Interviewer: The target is a bacterial (S)-ureidoglycine aminohydrolase cupin domain-containing protein, or possibly one domain of it: MAISVTSACPQSTINELGIRQWPIWTCEASTFPWTYAEQETCLLLEGEVTVKPEGGKPVRFGAGDLVVFPAGMSCIWEVHQAVRKHYRFG

The starting binder is a nanobody: EVQLVESGGGLVQPGGSLTLSCAASGFTSRYYVDAWYRQAPGKKRELVAAITSNGTTFYMDSVKGRFTISRDNAKNSVYLQMNSLRAEDTAVYYCARAVPGGRLSFSWGQGTLVTVSS

The two are predicted to dock like this:
Amino acid sequence: MAISVTSACPQSTINELGIRQWPIWTCEASTFPWTYAEQETCLLLEGEVTVKPEGGKPVRFGAGDLVVFPAGMSCIWEVHQAVRKHYRFG
Amino acid sequence: EVQLVESGGGLVQPGGSLTLSCAASGFTSRYYVDAWYRQAPGKKRELVAAITSNGTTFYMDSVKGRFTISRDNAKNSVYLQMNSLRAEDTAVYYCARAVPGGRLSFSWGQGTLVTVSS
Repeated sequence: MAISVTSACPQSTINELGIRQWPIWTCEASTFPWTYAEQETCLLLEGEVTVKPEGGKPVRFGAGDLVVFPAGMSCIWEVHQAVRKHYRFG
Repeated sequence: EVQLVESGGGLVQPGGSLTLSCAASGFTSRYYVDAWYRQAPGKKRELVAAITSNGTTFYMDSVKGRFTISRDNAKNSVYLQMNSLRAEDTAVYYCARAVPGGRLSFSWGQGTLVTVSS
């Protein structure tokens, strides 16, 4: 299972999934470890991030990208520029 | 809510070893990550090593192979074994716990000083 990035997520996808109704998460530039008990889908509104999954290659994404993090994944987040994103678990 | 207390810092010669301990108490989530960070004078605080609640470990490249993070659930404690210490490892070391959720929240200890010097 791998991180999925849809660059410049289409407006039609945003509307179809109802993403604008999802809660907002923000994070200043920082580096921290994380673990996913369940899948997270998020749309970045602002920021630039590299996520390095355990045993995998780093994945970079930023504003406008729709990102899916698989359940069971442990990783290191490196936030290069402050993030604001819509997110949903499950 | 979660309280973290570090211990075990001190003065050690290059090439030496030291074990840091972090005792955790208070309420916590089923899902969390414990980590050691360090901050040298004039530098930003940087991640050193982490261990998740399910036991997965991560190490930054600068310490990989020299440092080992572990946890003793019975004692509610996290440890950092530091071997082959170098002058650049000199820093205040902080224990931290991150709880996943809608808002990222870190609890921090007060720090313990490690000095690597001849």

Where is the site?

Designer: Mostly on strands of the target: Ile24 to Cys27, Thr31 to Thr35, Lys52, Ser74 to Ile76 and Tyr87, with Ala37 and Glu54 in loops. Numbering is sequential along each chain and follows no antibody scheme. All structures and outcomes here come from a predictive model, with no assay behind them.

Interviewer: The first variant is Gly101Lys, in the binder's CDR3. What happens?

Designer: Predicted affinity is essentially unchanged. The nanobody cannot be placed reliably on the target with either glycine or lysine, so there are no contacts to compare. The starting sequence remains the working design.

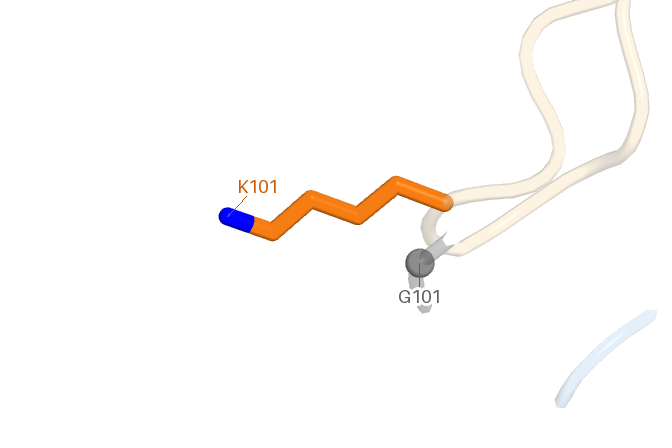
Gly101Lys, with the old side chain gray and the new one orange; target residues, blue in close-ups, are too distant to appear. Here and below, any dashes link polar atoms that lie close in one sampled model; the text follows the consensus of the predictions, so the two can differ.

Interviewer: What about Ala98Ile, also in CDR3?

Designer: Computed binding goes up sharply, and this becomes the working design. A credible pose emerges, with Ile98 grazing target Phe32 and Pro33. A larger hydrophobic side chain plausibly suits that nonpolar patch, though such light contact hardly explains the whole gain.

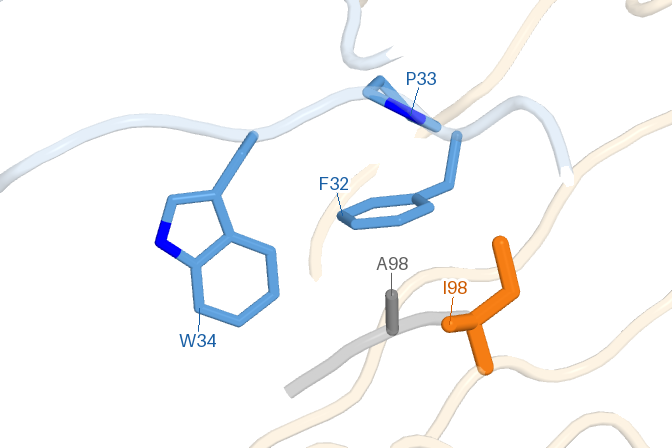
Ala98Ile beside target Phe32, Pro33 and Trp34.

Interviewer: And Phe106Asp, toward the end of that loop?

Designer: It is strongly disfavored by the calculation. Phe106 rests against target Ser30, whereas the aspartate variant has no dependable placement. Trading an aromatic ring for a small charged group may remove packing that supports CDR3.

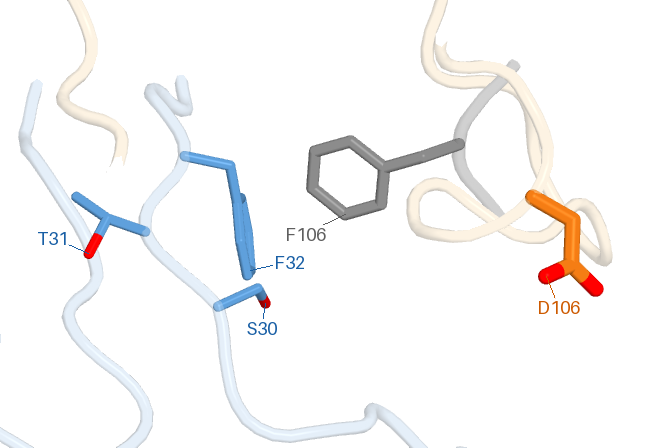
Phe106Asp laid onto the earlier pose, with target Ser30, Thr31 and Phe32.

Interviewer: How does Gly102Trp, in the middle of CDR3, fare?

Designer: Predicted affinity decreases, so glycine stays. Both residues make a main-chain hydrogen bond with the backbone of target Thr26. The large ring adds no steady packing, and the contacts leave the decline unexplained.

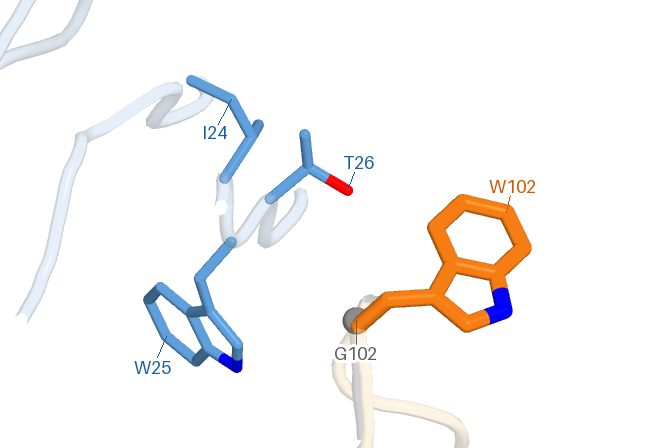
Gly102Trp with target Ile24, Trp25 and Thr26.

Interviewer: Over in CDR2, what does Phe58Tyr do?

Designer: Computed binding goes down. Phenylalanine lies against target Pro33, Trp34, Ser74 and Ile76, while tyrosine keeps only Ile76. The added hydroxyl may be hard to accommodate on this largely nonpolar surface.

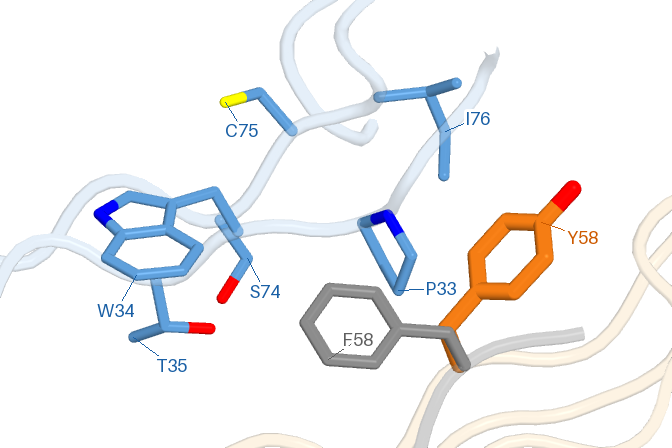
Phe58Tyr near target Pro33 to Thr35 and Ser74 to Ile76.

Interviewer: And Leu104Phe, in CDR3?

Designer: Predicted affinity is much lower. Leu104 nestles against target Trp25, Cys27 and Phe32, and forms a backbone hydrogen bond with target Thr26. With phenylalanine the pose becomes uncertain, suggesting that this hydrophobic spot is selective about shape.

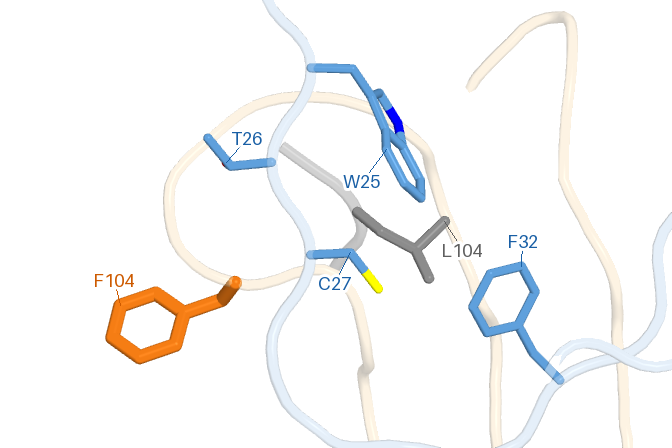
Leu104Phe laid onto the earlier pose, with target Trp25, Thr26, Cys27 and Phe32.

Interviewer: What comes of Phe58Leu, in CDR2?

Designer: Predicted affinity increases, and leucine joins the working design. It keeps target Ser74 and Ile76 and exchanges Pro33 and Trp34 for Glu54 and Cys75. Binder Tyr31, Thr52 and Thr56 now reach target Ala37, Thr35 and Glu54, respectively, while some CDR3 backbone hydrogen bonds to target Trp25 and Thr26 disappear. The smaller side chain may let CDR1 and CDR2 settle closer.

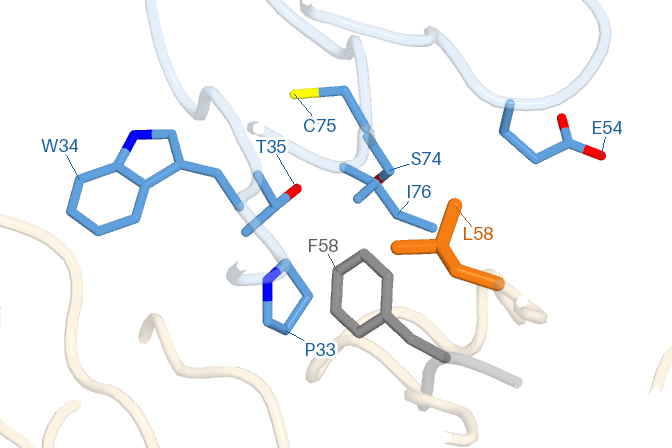
Phe58Leu with target Pro33 to Thr35, Glu54 and Ser74 to Ile76.

Interviewer: On that background, how does Phe106Glu in CDR3 do?

Designer: Computed binding goes down steeply. Phe106 now only brushes target Phe32, yet glutamate leaves the binder without a reliable pose. Both acidic replacements behave alike, so the ring may support the loop's shape, or negative charge may be unwelcome here.

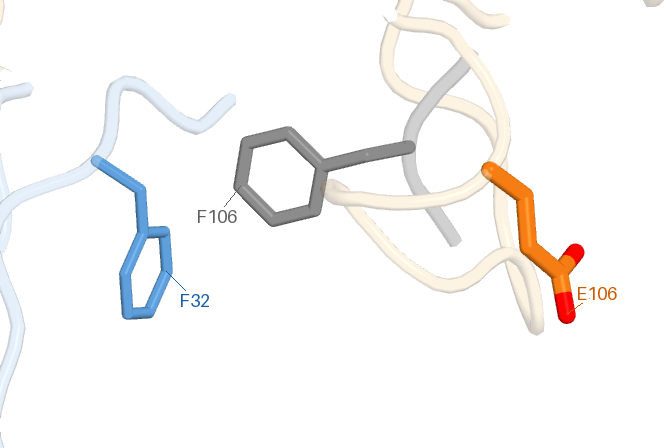
Phe106Glu laid onto the earlier pose, beside target Phe32.

Interviewer: What about Val33Ile, in the binder's CDR1?

Designer: The calculation heavily disfavors it. Valine spans target Pro33, Trp34 and Thr35; isoleucine loses Thr35. Binder Tyr31, Leu47 and Thr52 also let go of target Ala37, Thr31 and Thr35. Restored CDR3 backbone bonds and a salt bridge from binder Lys64 to target Glu54 do not compensate. The extra carbon probably disturbs a close fit.

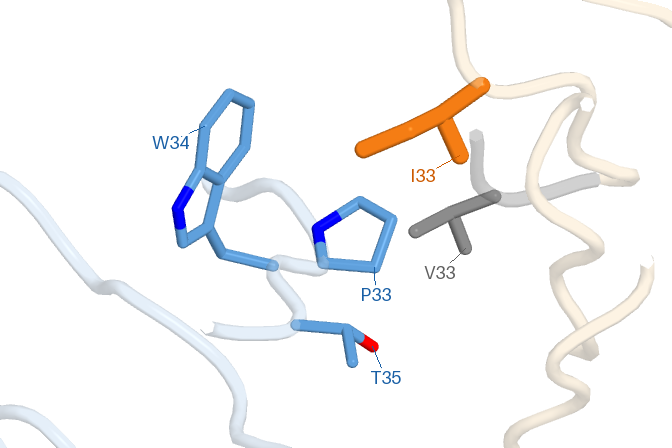
Val33Ile against target Pro33, Trp34 and Thr35.

Interviewer: And Pro100Leu, in CDR3?

Designer: Predicted affinity is lower. Proline sits against target Trp34; leucine adds packing with target Trp25 and Phe32 and a backbone hydrogen bond to Trp25. CDR3 also gains contacts with target Thr26 and Cys27. However, binder Tyr31, Leu47 and Thr52 lose the same partners as before, so the local gain seems to cost contact elsewhere.

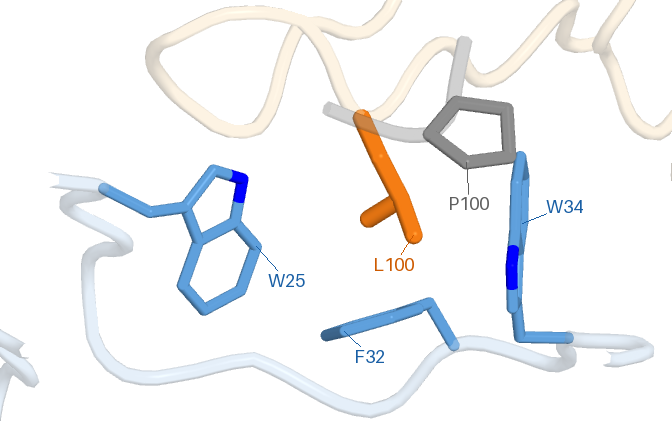
Pro100Leu with target Trp25, Phe32 and Trp34, the old binder laid onto the new pose.

Interviewer: How does Thr52Ser, in the binder's CDR2, compare?

Designer: It is disfavored by the calculation. Threonine leans on target Thr35, while serine, lacking the methyl group, finds no lasting partner. The pose shifts: CDR3 gains backbone bonds and a salt bridge from its Arg103 to target Glu28, but binder Tyr31, Val33 and Leu47 lose packing. That methyl may help seat the binder.

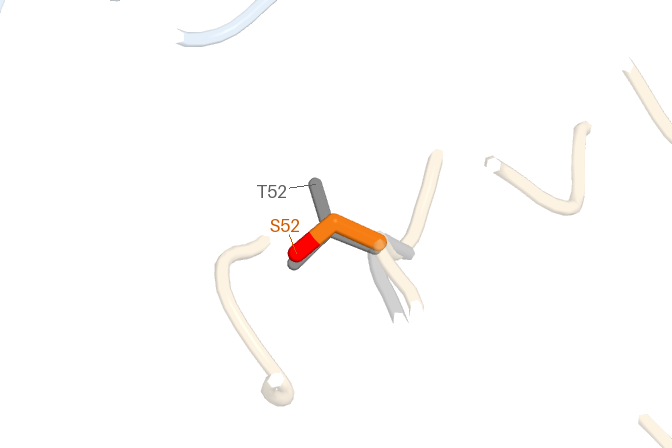
Thr52Ser, the old binder laid onto the new pose, with no target residue near enough to draw.

Interviewer: What happens with Pro100Gly + Gly102Tyr, both in CDR3?

Designer: Computed binding goes up, and both enter the working design. Gly100 only skims target Trp34, where proline packs against it. Position 102 swaps a backbone hydrogen bond to target Trp25 for one with the backbone of target Thr26. Glycine's flexibility might help the loop align with that strand, but neither replacement can be credited alone.

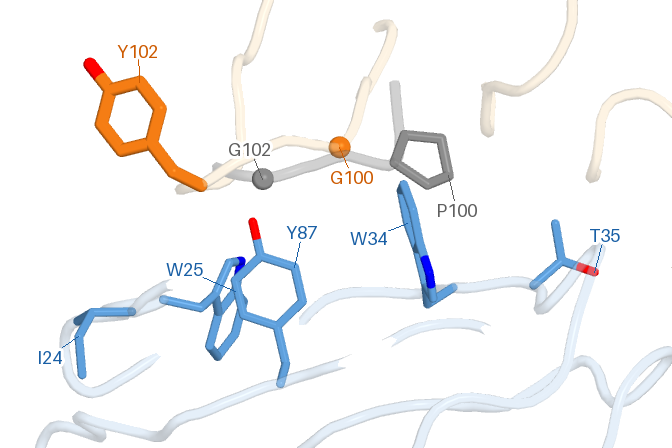
Pro100Gly + Gly102Tyr with target Ile24, Trp25, Trp34, Thr35 and Tyr87.

Interviewer: And Leu58Phe + Tyr102Trp, across CDR2 and CDR3?

Designer: Predicted affinity decreases greatly. Leu58 by now also reaches target Pro33, which phenylalanine loses while keeping Glu54 and Ser74 to Ile76. Trp102 gives up the bond to target Thr26 for glancing contacts with Ile24 to Thr26 and Tyr87, and binder Leu47 loses target Phe32. Either larger ring could be responsible.

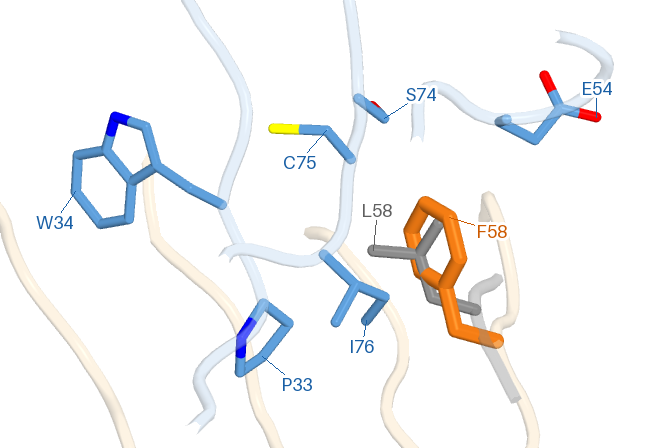
Leu58Phe with target Pro33, Trp34, Glu54 and Ser74 to Ile76.

Interviewer: What does Gly101Ile do in CDR3?

Designer: Computed binding goes down. Glycine lightly touches target Trp25 and Tyr87. Isoleucine reaches target Phe89 instead, and binder Tyr102 loses its bond to target Thr26. The new side chain may draw the loop away from that strand.

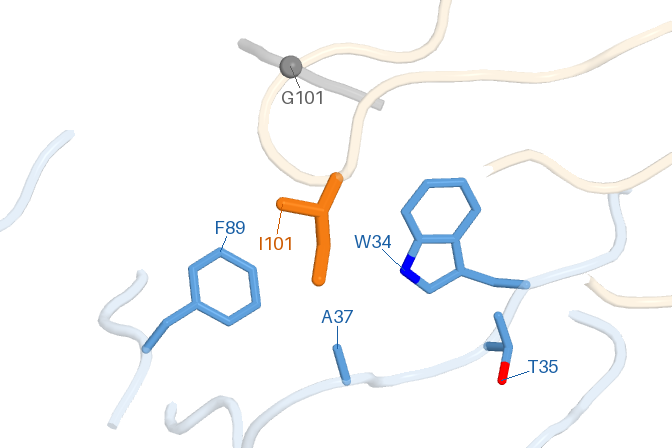
Gly101Ile with target Trp34, Thr35, Ala37 and Phe89, the old binder laid onto the new pose.

Interviewer: How about Leu58Pro + Phe106Ser, in CDR2 and CDR3?

Designer: Predicted affinity is far lower. No trustworthy pose remains to compare with Leu58's broad packing or Phe106's light touch on target Phe32. Proline could distort the backbone and serine could remove hydrophobic support, but their effects cannot be separated.

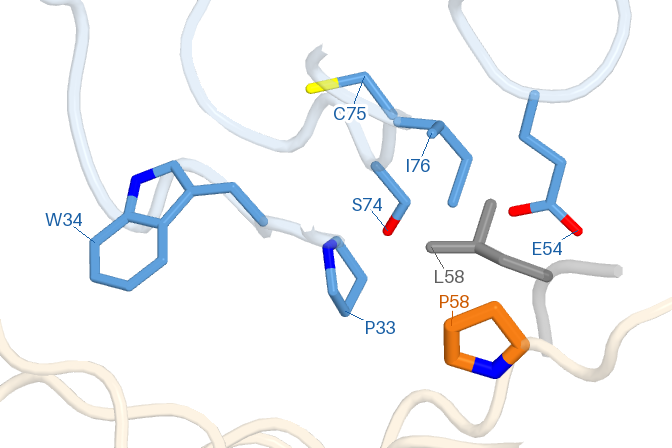
Leu58Pro with target Pro33, Trp34, Glu54 and Ser74 to Ile76.

Interviewer: And Val99Thr, in CDR3?

Designer: Computed binding holds about level, and the working design keeps valine. The two side chains are similar in shape and both merely graze target Trp34, which may be why a hydroxyl is tolerated.

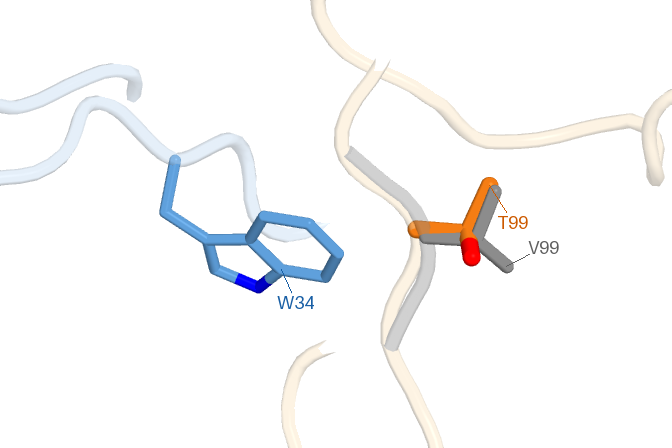
Val99Thr beside target Trp34.

Interviewer: What follows from Asn54Asp + Ile98Ser, in the binder's CDR2 and CDR3?

Designer: The pair is strongly disfavored by the calculation. Binder position 54 has no consistent target contact either way. Ile98 presses on target Pro33, whereas serine just brushes target Trp34, and binder Tyr102 trades its bond to target Thr26 for packing on target Phe89. Lost hydrophobic bulk is a plausible cause, though the new charge may contribute.

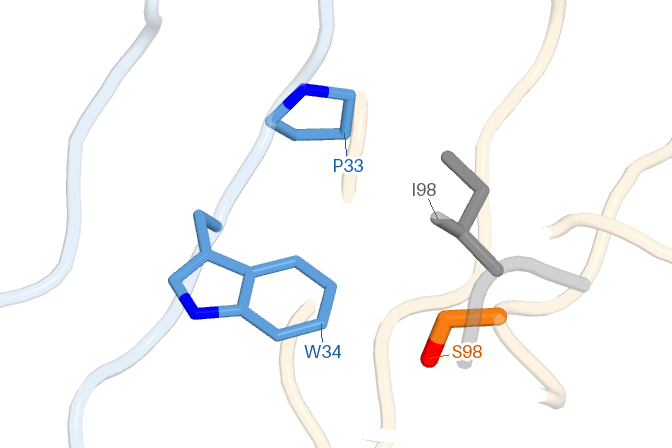
Ile98Ser with target Pro33 and Trp34.

Interviewer: And Gly100Phe + Leu104Ile, within CDR3?

Designer: Predicted affinity decreases sharply. Phe100 turns a faint contact into packing with target Phe32 and Trp34, while Ile104 keeps target Trp25 and Phe32 but loses Trp34. Binder Tyr31, Val33 and Thr52 lose contacts too. This resembles Pro100Leu, hinting that bulk at 100 unseats the other loops, although the altered branching at 104 could also matter.

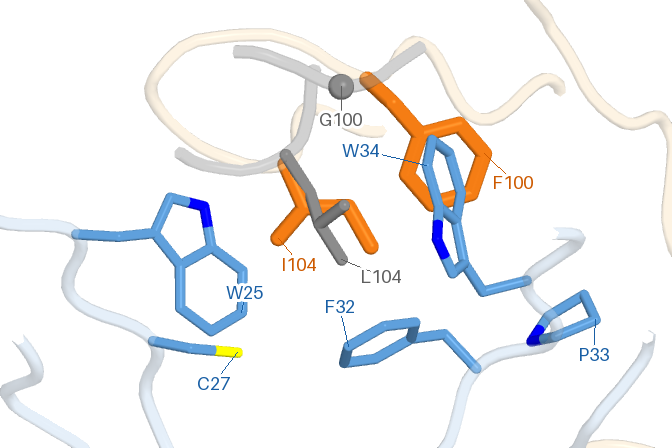
Gly100Phe + Leu104Ile with target Trp25, Cys27 and Phe32 to Trp34.

Interviewer: How does Leu58Tyr fare in CDR2?

Designer: Computed binding goes down by a wide margin. Of leucine's target partners, Pro33, Glu54, Ser74, Cys75 and Ile76, tyrosine retains only Ile76. Binder Phe106 gains target Phe32 as binder Leu47 loses it, and binder Thr56 leaves target Glu54 and Ser74. Again, tyrosine seems too long or too polar here.

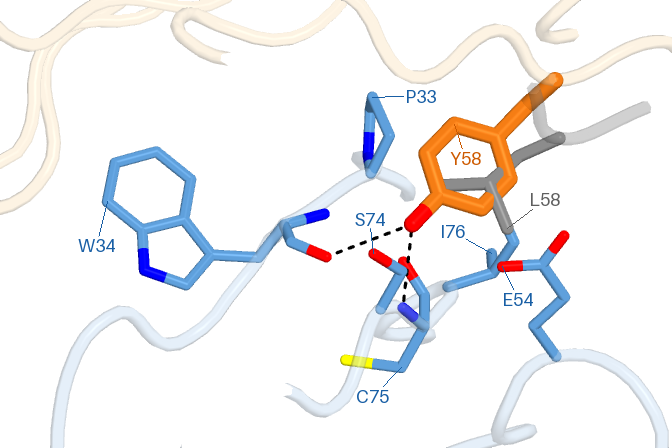
Leu58Tyr with target Pro33, Trp34, Glu54 and Ser74 to Ile76.

Interviewer: Which design comes out best overall?

Designer: The one carrying Phe58Leu + Ala98Ile + Pro100Gly + Gly102Tyr. Its predicted affinity is far higher than the starting nanobody's, and its interface is modelled with confidence. Its sequence is: EVQLVESGGGLVQPGGSLTLSCAASGFTSRYYVDAWYRQAPGKKRELVAAITSNGTTLYMDSVKGRFTISRDNAKNSVYLQMNSLRAEDTAVYYCARIVGGYRLSFSWGQGTLVTVSS

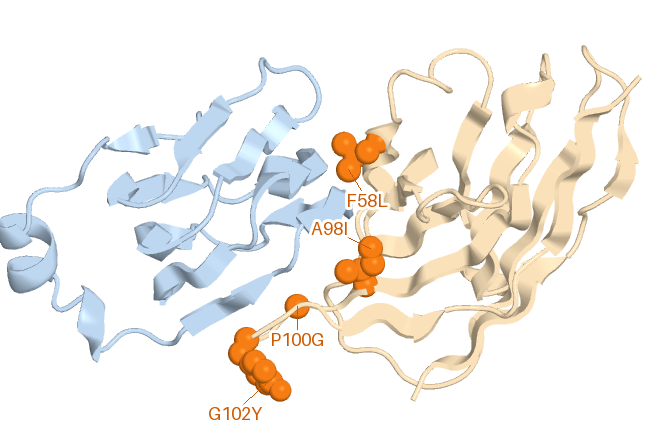
The final complex, with the target pale blue, the binder pale orange and side chains that differ from the start as orange spheres.

Interviewer: So what does this target want from a binder?

Designer: The predictions favor closely fitted, mostly aliphatic side chains around the target strand from Thr31 to Thr35. In the binder, that means valine at 33 over target Pro33 and Trp34, isoleucine at 98 on target Pro33, and threonine at 52 on target Thr35. Leucine suits position 58, bridging target Pro33, Glu54 and Ser74 to Ile76, and also position 104, among target Trp25, Phe32 and Trp34.

Around that core, binder Tyr31 meets target Ala37, and the favored pairing of Gly100 with Tyr102 comes with a backbone bond to target Thr26. The nanobody's framework takes part too: its Tyr37 hydrogen-bonds to the backbone of target Thr31, and its Leu47 and Met60 cover target Thr31 and Ile76.

The calculations argue against aromatic rings at binder positions 58 and 104, acids in place of Phe106, tryptophan at 102, and larger hydrophobic side chains at 33, 100 and 101. They favor keeping packing spread across all three loops and the framework, even over an added salt bridge or extra CDR3 hydrogen bonds.